The target is a DNA-directed DNA polymerase from a viral metagenome.

Target sequence: MEYSLKEGIGGMMTECSFLAIDLSQIELRVAAHVSQDPTMLDVFRNDGDMHMTTACHMFGLPPEKIEDKAHRRPAKTVNFGTIYLISAKGLWSQFQHEGLTEFSERDCQHFLDSWRETYPGFFDWVEEVKAEARRTGMVRDMFGRIRWIPELKSYLPYVREAGIRQAVNAPIQSGAGGILKEAMRRLTPIIHEWQTAYGVVCRPLLQVHDELIFEVEDEYIPIIAPQFHEVMCTAVELTVPVKVDVECGKNWKQLEAYTI

Starting nanobody, numbered sequentially along the chain: EVQLVESGGGLVQPGRSLTLSCAASGFTISNVTVTWYRQAPGKQRELVAFIMGGIIYYADSVKGRFTISRDNAKNSIYLQMNSLRPEDTALYYCAAVVRLSRDPKDLKQYWGQGTQVTVSS

Every structure and binding outcome here is a computed prediction, not a laboratory measurement.

Q: Step 1 is G53D+Q109L. The binder's G53, in CDR2, grazes target E193, while Q109, in CDR3, hydrogen-bonds to the backbone of target E219 and rests against Y220 and I223. Does this pair make the nanobody a better binder?

A: No, predicted binding is about the same, and the starting design remains the running best. D53 gains contact with target E193 but brings like charges together, and L109 only skims its neighbors. The effects may be small or may cancel.

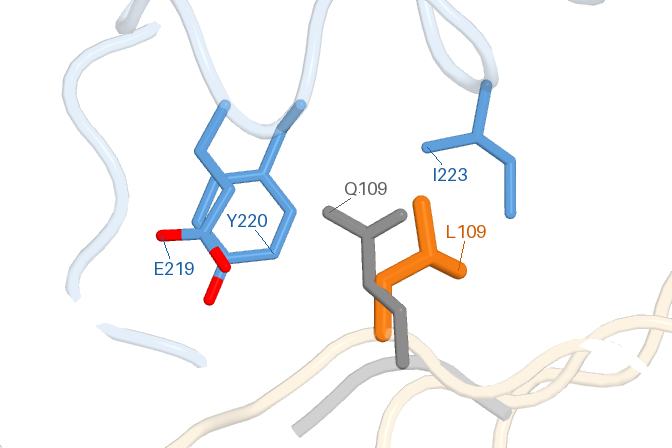
Q109L beside target E219, Y220 and I223, with the old side chain in gray, the new one in orange and target residues in blue. Here and below, any dashes link polar atoms that lie close in one sampled model; the discussion ignores those that don't recur across predictions.

Q: In CDR1, T33 hydrogen-bonds to target Y198 through both backbone and side chain. K105, in CDR3, has no lasting target contact. What's the binding verdict on step 2, T33L+K105R?

A: Favorable: stronger predicted binding, and both mutations enter the running best. L33 gives up the side-chain bond, keeps the backbone one and settles against target W194. R105 still makes no steady contact. Leucine covering a tryptophan is the likelier explanation, though this step cannot separate the mutations.

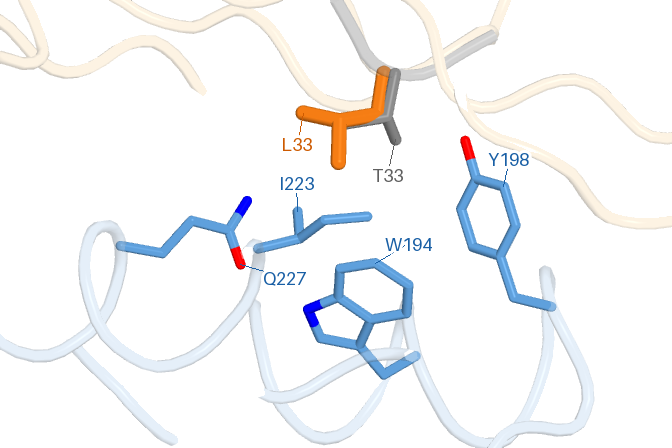
T33L with target W194, Y198, I223 and Q227.

Q: Step 3 is V32N+Y58D+R99F. V32 in CDR1 brushes target Y198, and Y58 in CDR2 brushes target E230 and T234. R99 in CDR3 lies against target Y198 and hydrogen-bonds to the backbone of A197 and Y198. Should this trio go into the affinity-maturation round?

A: No; it is predicted to undermine binding. N32 and D58 stay marginal. F99 still meets target Y198, but its ring cannot replace arginine's hydrogen bonds, and binder L107 loses its backbone bond to target Y220. Those losses plausibly contribute, although no single mutation can be blamed.

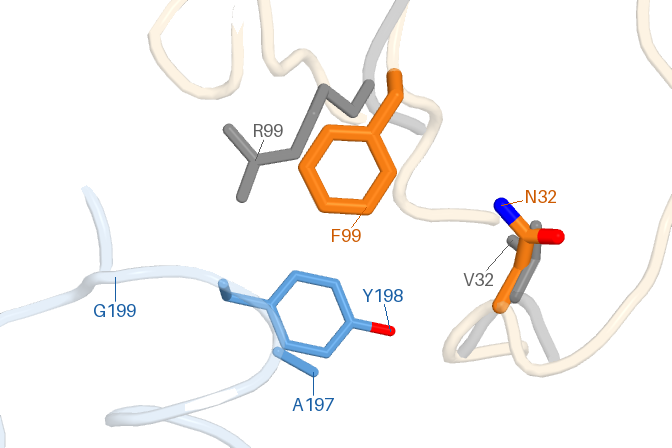
R99F and V32N with target A197, Y198 and G199.

Q: N31, in CDR1, makes only glancing contact with target Y198. Hypothetically, would step 4, N31D, make this binder worse at binding the target or better?

A: Better, by prediction, so D31 joins the running best. Its contact with target Y198 is just as faint. The mutation adds a negative charge with little change in shape, but the contacts don't explain the gain.

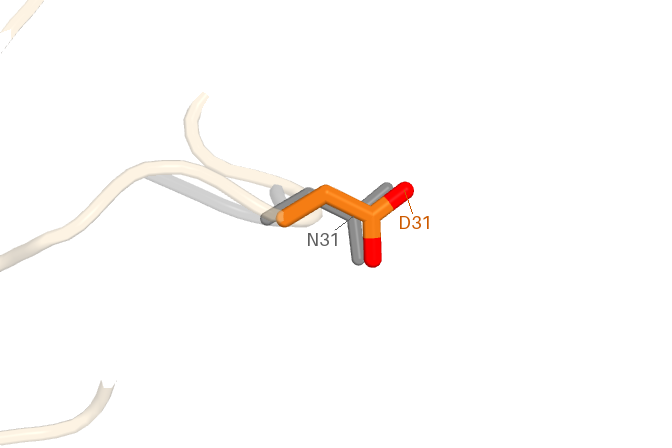
N31D, with no target residue near enough to be drawn.

Q: Step 5 is I29S+V32M+Y57F. In CDR1, I29 has no steady target contact and V32 grazes target Y198. In CDR2, Y57 leans on target R186, I190 and V231. Do these mutations make a better binder?

A: Yes, they are predicted to, and all three are carried forward. S29 and M32 remain peripheral, while F57 now lies across target E230, V231 and T234. Binder V97 and Q109 gain contact with target Y220, and Q109 recovers its bond to the E219 backbone, though binder D60 loses its backbone bond to target E230. Dropping the hydroxyl may let the ring seat more snugly, but the credit belongs to the set.

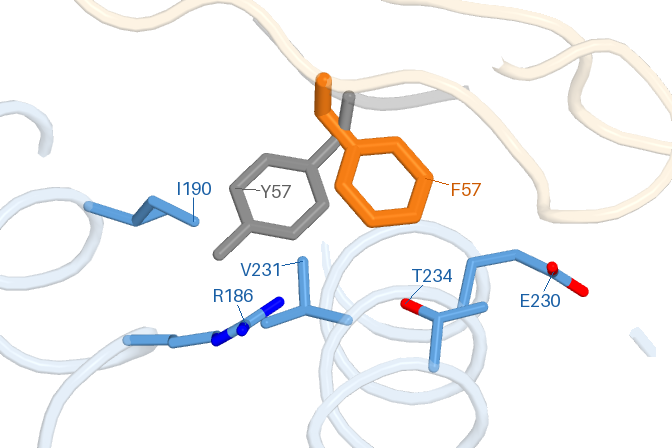
Y57F among target R186, I190, E230, V231 and T234.

Q: Step 6 alters that F57 ring, R99 with its bonds to the target backbone, and CDR3's L107, which nestles against target Y198 and Y220 and makes a backbone hydrogen bond to Y220. What's the binding verdict on F57I+R99I+L107M?

A: Unfavorable: far weaker predicted binding than the running best. I57 reaches only target V231. I99 and M107 keep their tyrosine contacts but lose the hydrogen bonds, and binder Q109 loses its bond too. Hydrophobic character alone seems a poor substitute for the right shape and polar partners.

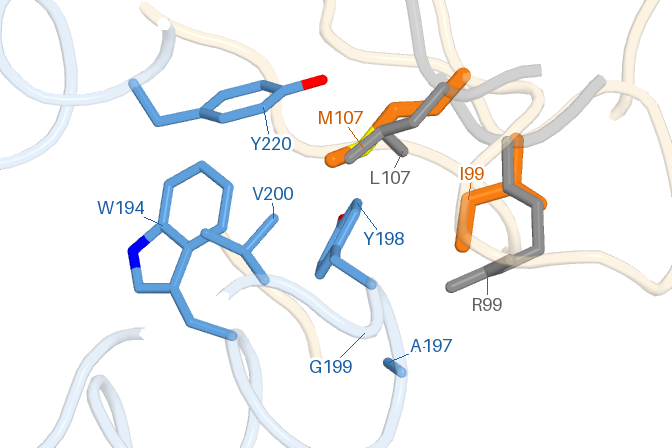
L107M and R99I with target W194, A197, Y198 and Y220.

Q: Step 7 is F57S alone, replacing the ring that spans target E230, V231 and T234. Should it go into the affinity-maturation round?

A: No; modelled binding weakens, so F57 stays. S57 scarcely reaches target V231, and binder D60 loses contact with target T234. Serine is probably too small and polar to cover this stretch of helix.

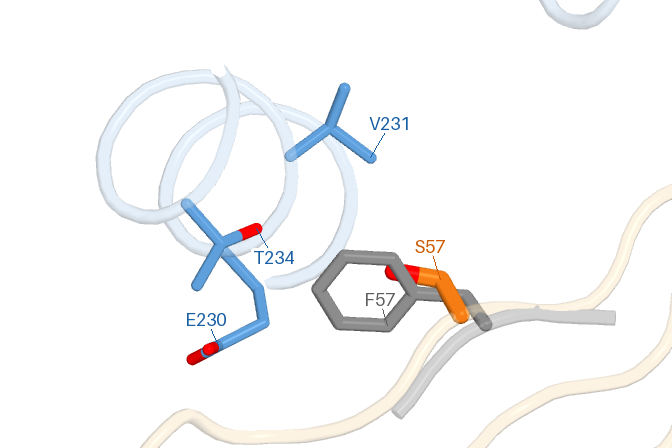
F57S facing target E230, V231 and T234.

Q: Step 8 is D31L+L33I+F57I. D31 skims target Y198, L33 sits against target W194 and Y198 with a backbone bond to the latter, and F57 covers the patch around target V231. Hypothetically, would these mutations make binding worse or better?

A: Far worse, the prediction says. L31 has no stable contact, I33 loses the backbone bond and I57 retains only target V231. Binder M32 picks up a backbone bond to target Y198, but binder F50 and V97 lose packing. Isoleucine may fit both sites poorly, and losing D31 may add to the cost.

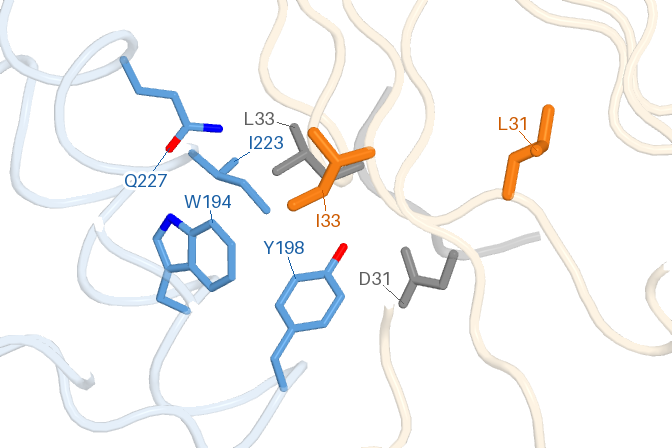
L33I and D31L with target W194, Y198, I223 and Q227.

Q: Step 9 is F57S+R99I+L107G. F57 covers target V231, R99 bonds to the backbone of target A197 and Y198, and L107 contacts target Y198 and Y220. Does this combination make a better binder?

A: No, a far worse one by prediction, and the pose shifts. S57 makes only faint contacts, and I99 lacks arginine's bonds. G107 keeps the backbone bond to target Y220 but has no side chain to offer the tyrosines. Thinning several contact points at once likely unsettles the interface.

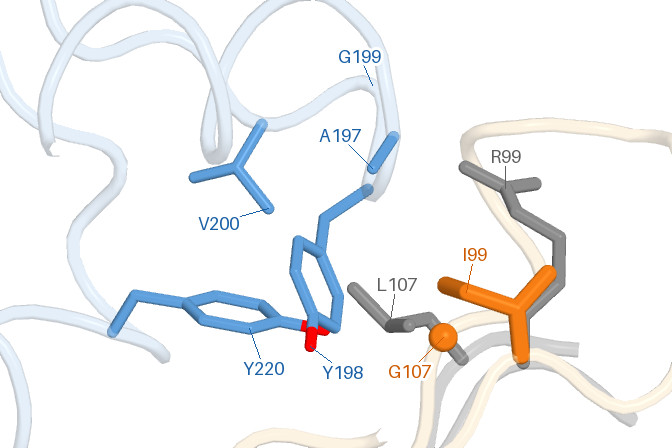
R99I and L107G with target A197, Y198, V200 and Y220.

Q: M52, in CDR2, is tucked among target I190, E193, W194 and Y198. What's the binding verdict on step 10, M52K?

A: Unfavorable: much weaker computed binding. The nanobody adopts a different pose, with K52 against target Y220 and in a salt bridge with E219. The original, largely hydrophobic site probably accommodates methionine far more easily than a charged lysine, even with E193 nearby.

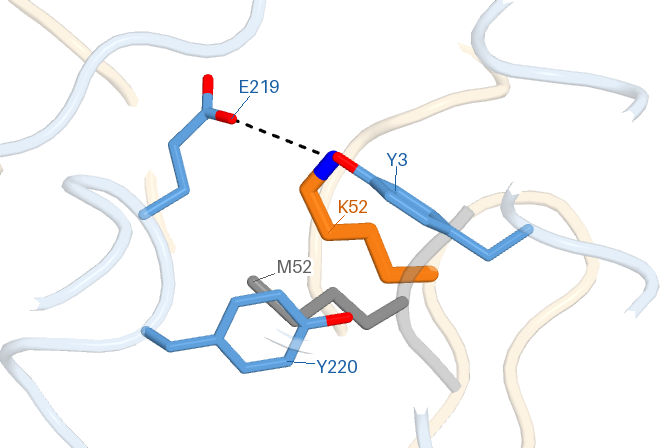
M52K with target Y3, E219 and Y220, the old binder overlaid on the new pose.

Q: Step 11 is F50G+F57Y. In CDR2, F50 presses against target I190, Q227 and V231, and F57 against target E230, V231 and T234. Should this pair go into the affinity-maturation round?

A: No; it is expected to undermine binding severely. The variant cannot be placed reliably on the target, so its contacts are unknown. Earlier designs tolerated Y57, which points toward the missing F50 ring as the larger problem without proving it.

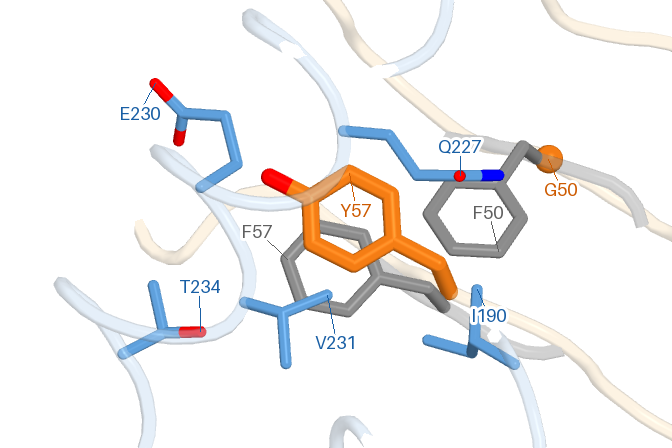
F57Y and F50G overlaid on the earlier design's pose, with target I190, Q227, E230, V231 and T234.

Q: L107 rests on target Y198 and Y220, while Q109 meets target Y220 and I223 and bonds to the E219 backbone. Hypothetically, would step 12, L107D+Q109S, make binding worse or better?

A: Much worse, as modelled. The pose shifts, and both new residues merely graze the target. Aspartate likely suits this aromatic patch beside acidic E219 poorly, and serine lacks glutamine's reach, but their separate costs are unknown.

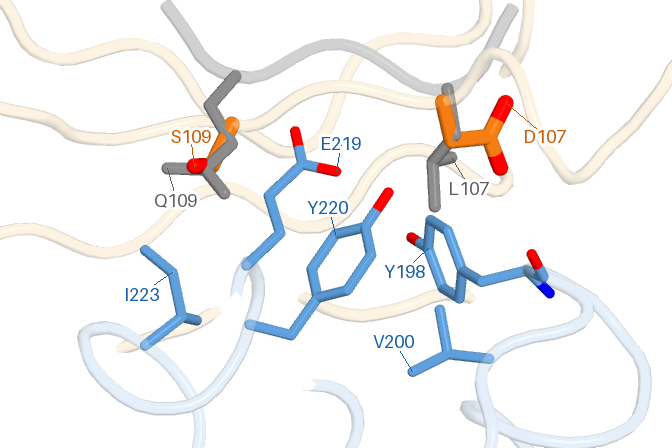
L107D and Q109S with target Y198, E219, Y220 and I223.

Q: Step 13 is L33I by itself. L33 contacts target W194 and Y198 and makes a backbone bond to Y198. Does swapping in its isomer make a better binder?

A: No, a worse one in the prediction. I33 touches both rings but loses the bond. Binder M52 and V97 also lose contact with target Y198, as does binder F57 with target T234. Isoleucine branches closer to the backbone, which may disturb the surrounding fit.

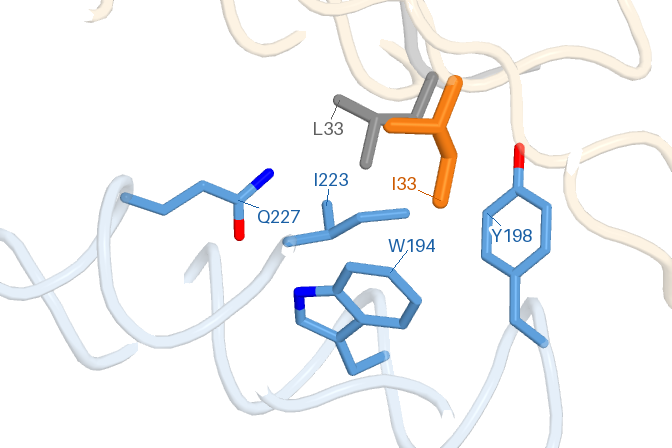
L33I with target W194, Y198, I223 and Q227.

Q: D31 brushes target Y198, CDR2's A59 brushes target E230, and L107 lies against target Y198 and Y220. What's the binding verdict on step 14, D31Y+A59W+L107R?

A: Unfavorable: far weaker predicted binding, so the running best stands. Y31 meets target A197 and Y198, and W59 meets target P226 and E230. R107 hydrogen-bonds to target Y220 and the Y198 backbone and forms a salt bridge with E217. Yet the pose shifts, parting binder F50 from target I190 and V231, and binder L47 from target E230. The bulkier side chains may win their contacts at the expense of more valuable ones.

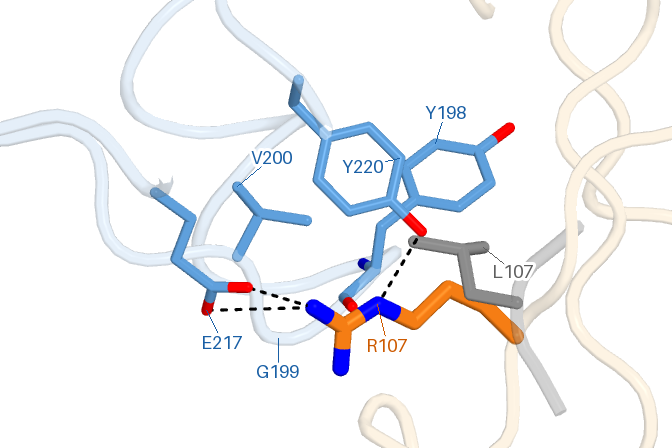
L107R with target Y198, V200, E217 and Y220.

The overall best comes from step 5 and carries I29S+N31D+V32M+T33L+Y57F+K105R. It is predicted to bind far better than the start, with a confidently modelled interface.

Final sequence: EVQLVESGGGLVQPGRSLTLSCAASGFTSSDMLVTWYRQAPGKQRELVAFIMGGIIFYADSVKGRFTISRDNAKNSIYLQMNSLRPEDTALYYCAAVVRLSRDPRDLKQYWGQGTQVTVSS

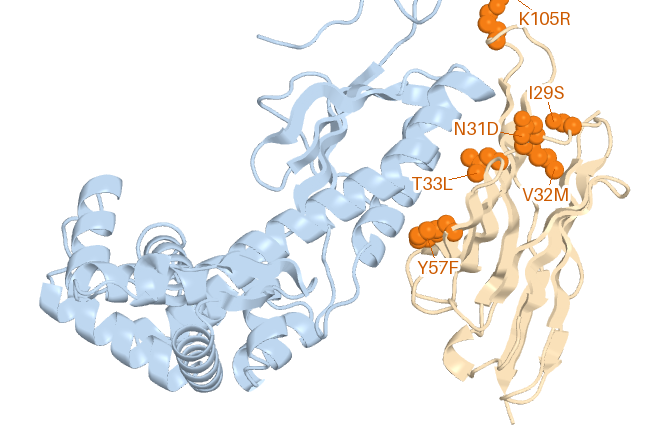
The whole final complex, with the target in pale blue, the binder in pale orange and side chains that differ from the start as orange spheres.

For this target, the predictions favor close hydrophobic packing against its helices. Around target W194 and Y198, that means leucine at binder position 33 and an uncharged methionine at 52, supported by V97. Around target I190 and V231, it means phenylalanines at 50 and 57. CDR3 completes the interface with L107 against target Y198 and Y220, and R99 donating hydrogen bonds to the target backbone, although the evidence for positions 50, 99 and 107 comes only from combined mutations. Q109 looks more negotiable, and aspartate is favored at 31 for reasons the contacts don't reveal.

The predictions advise against shrinking the aromatic rings, putting isoleucine at 33, placing a charge at 52 or 107, or giving up R99's hydrogen bonds. They also disfavor adding bulk or salt bridges when the price is dislodging the hydrophobic center of the interface.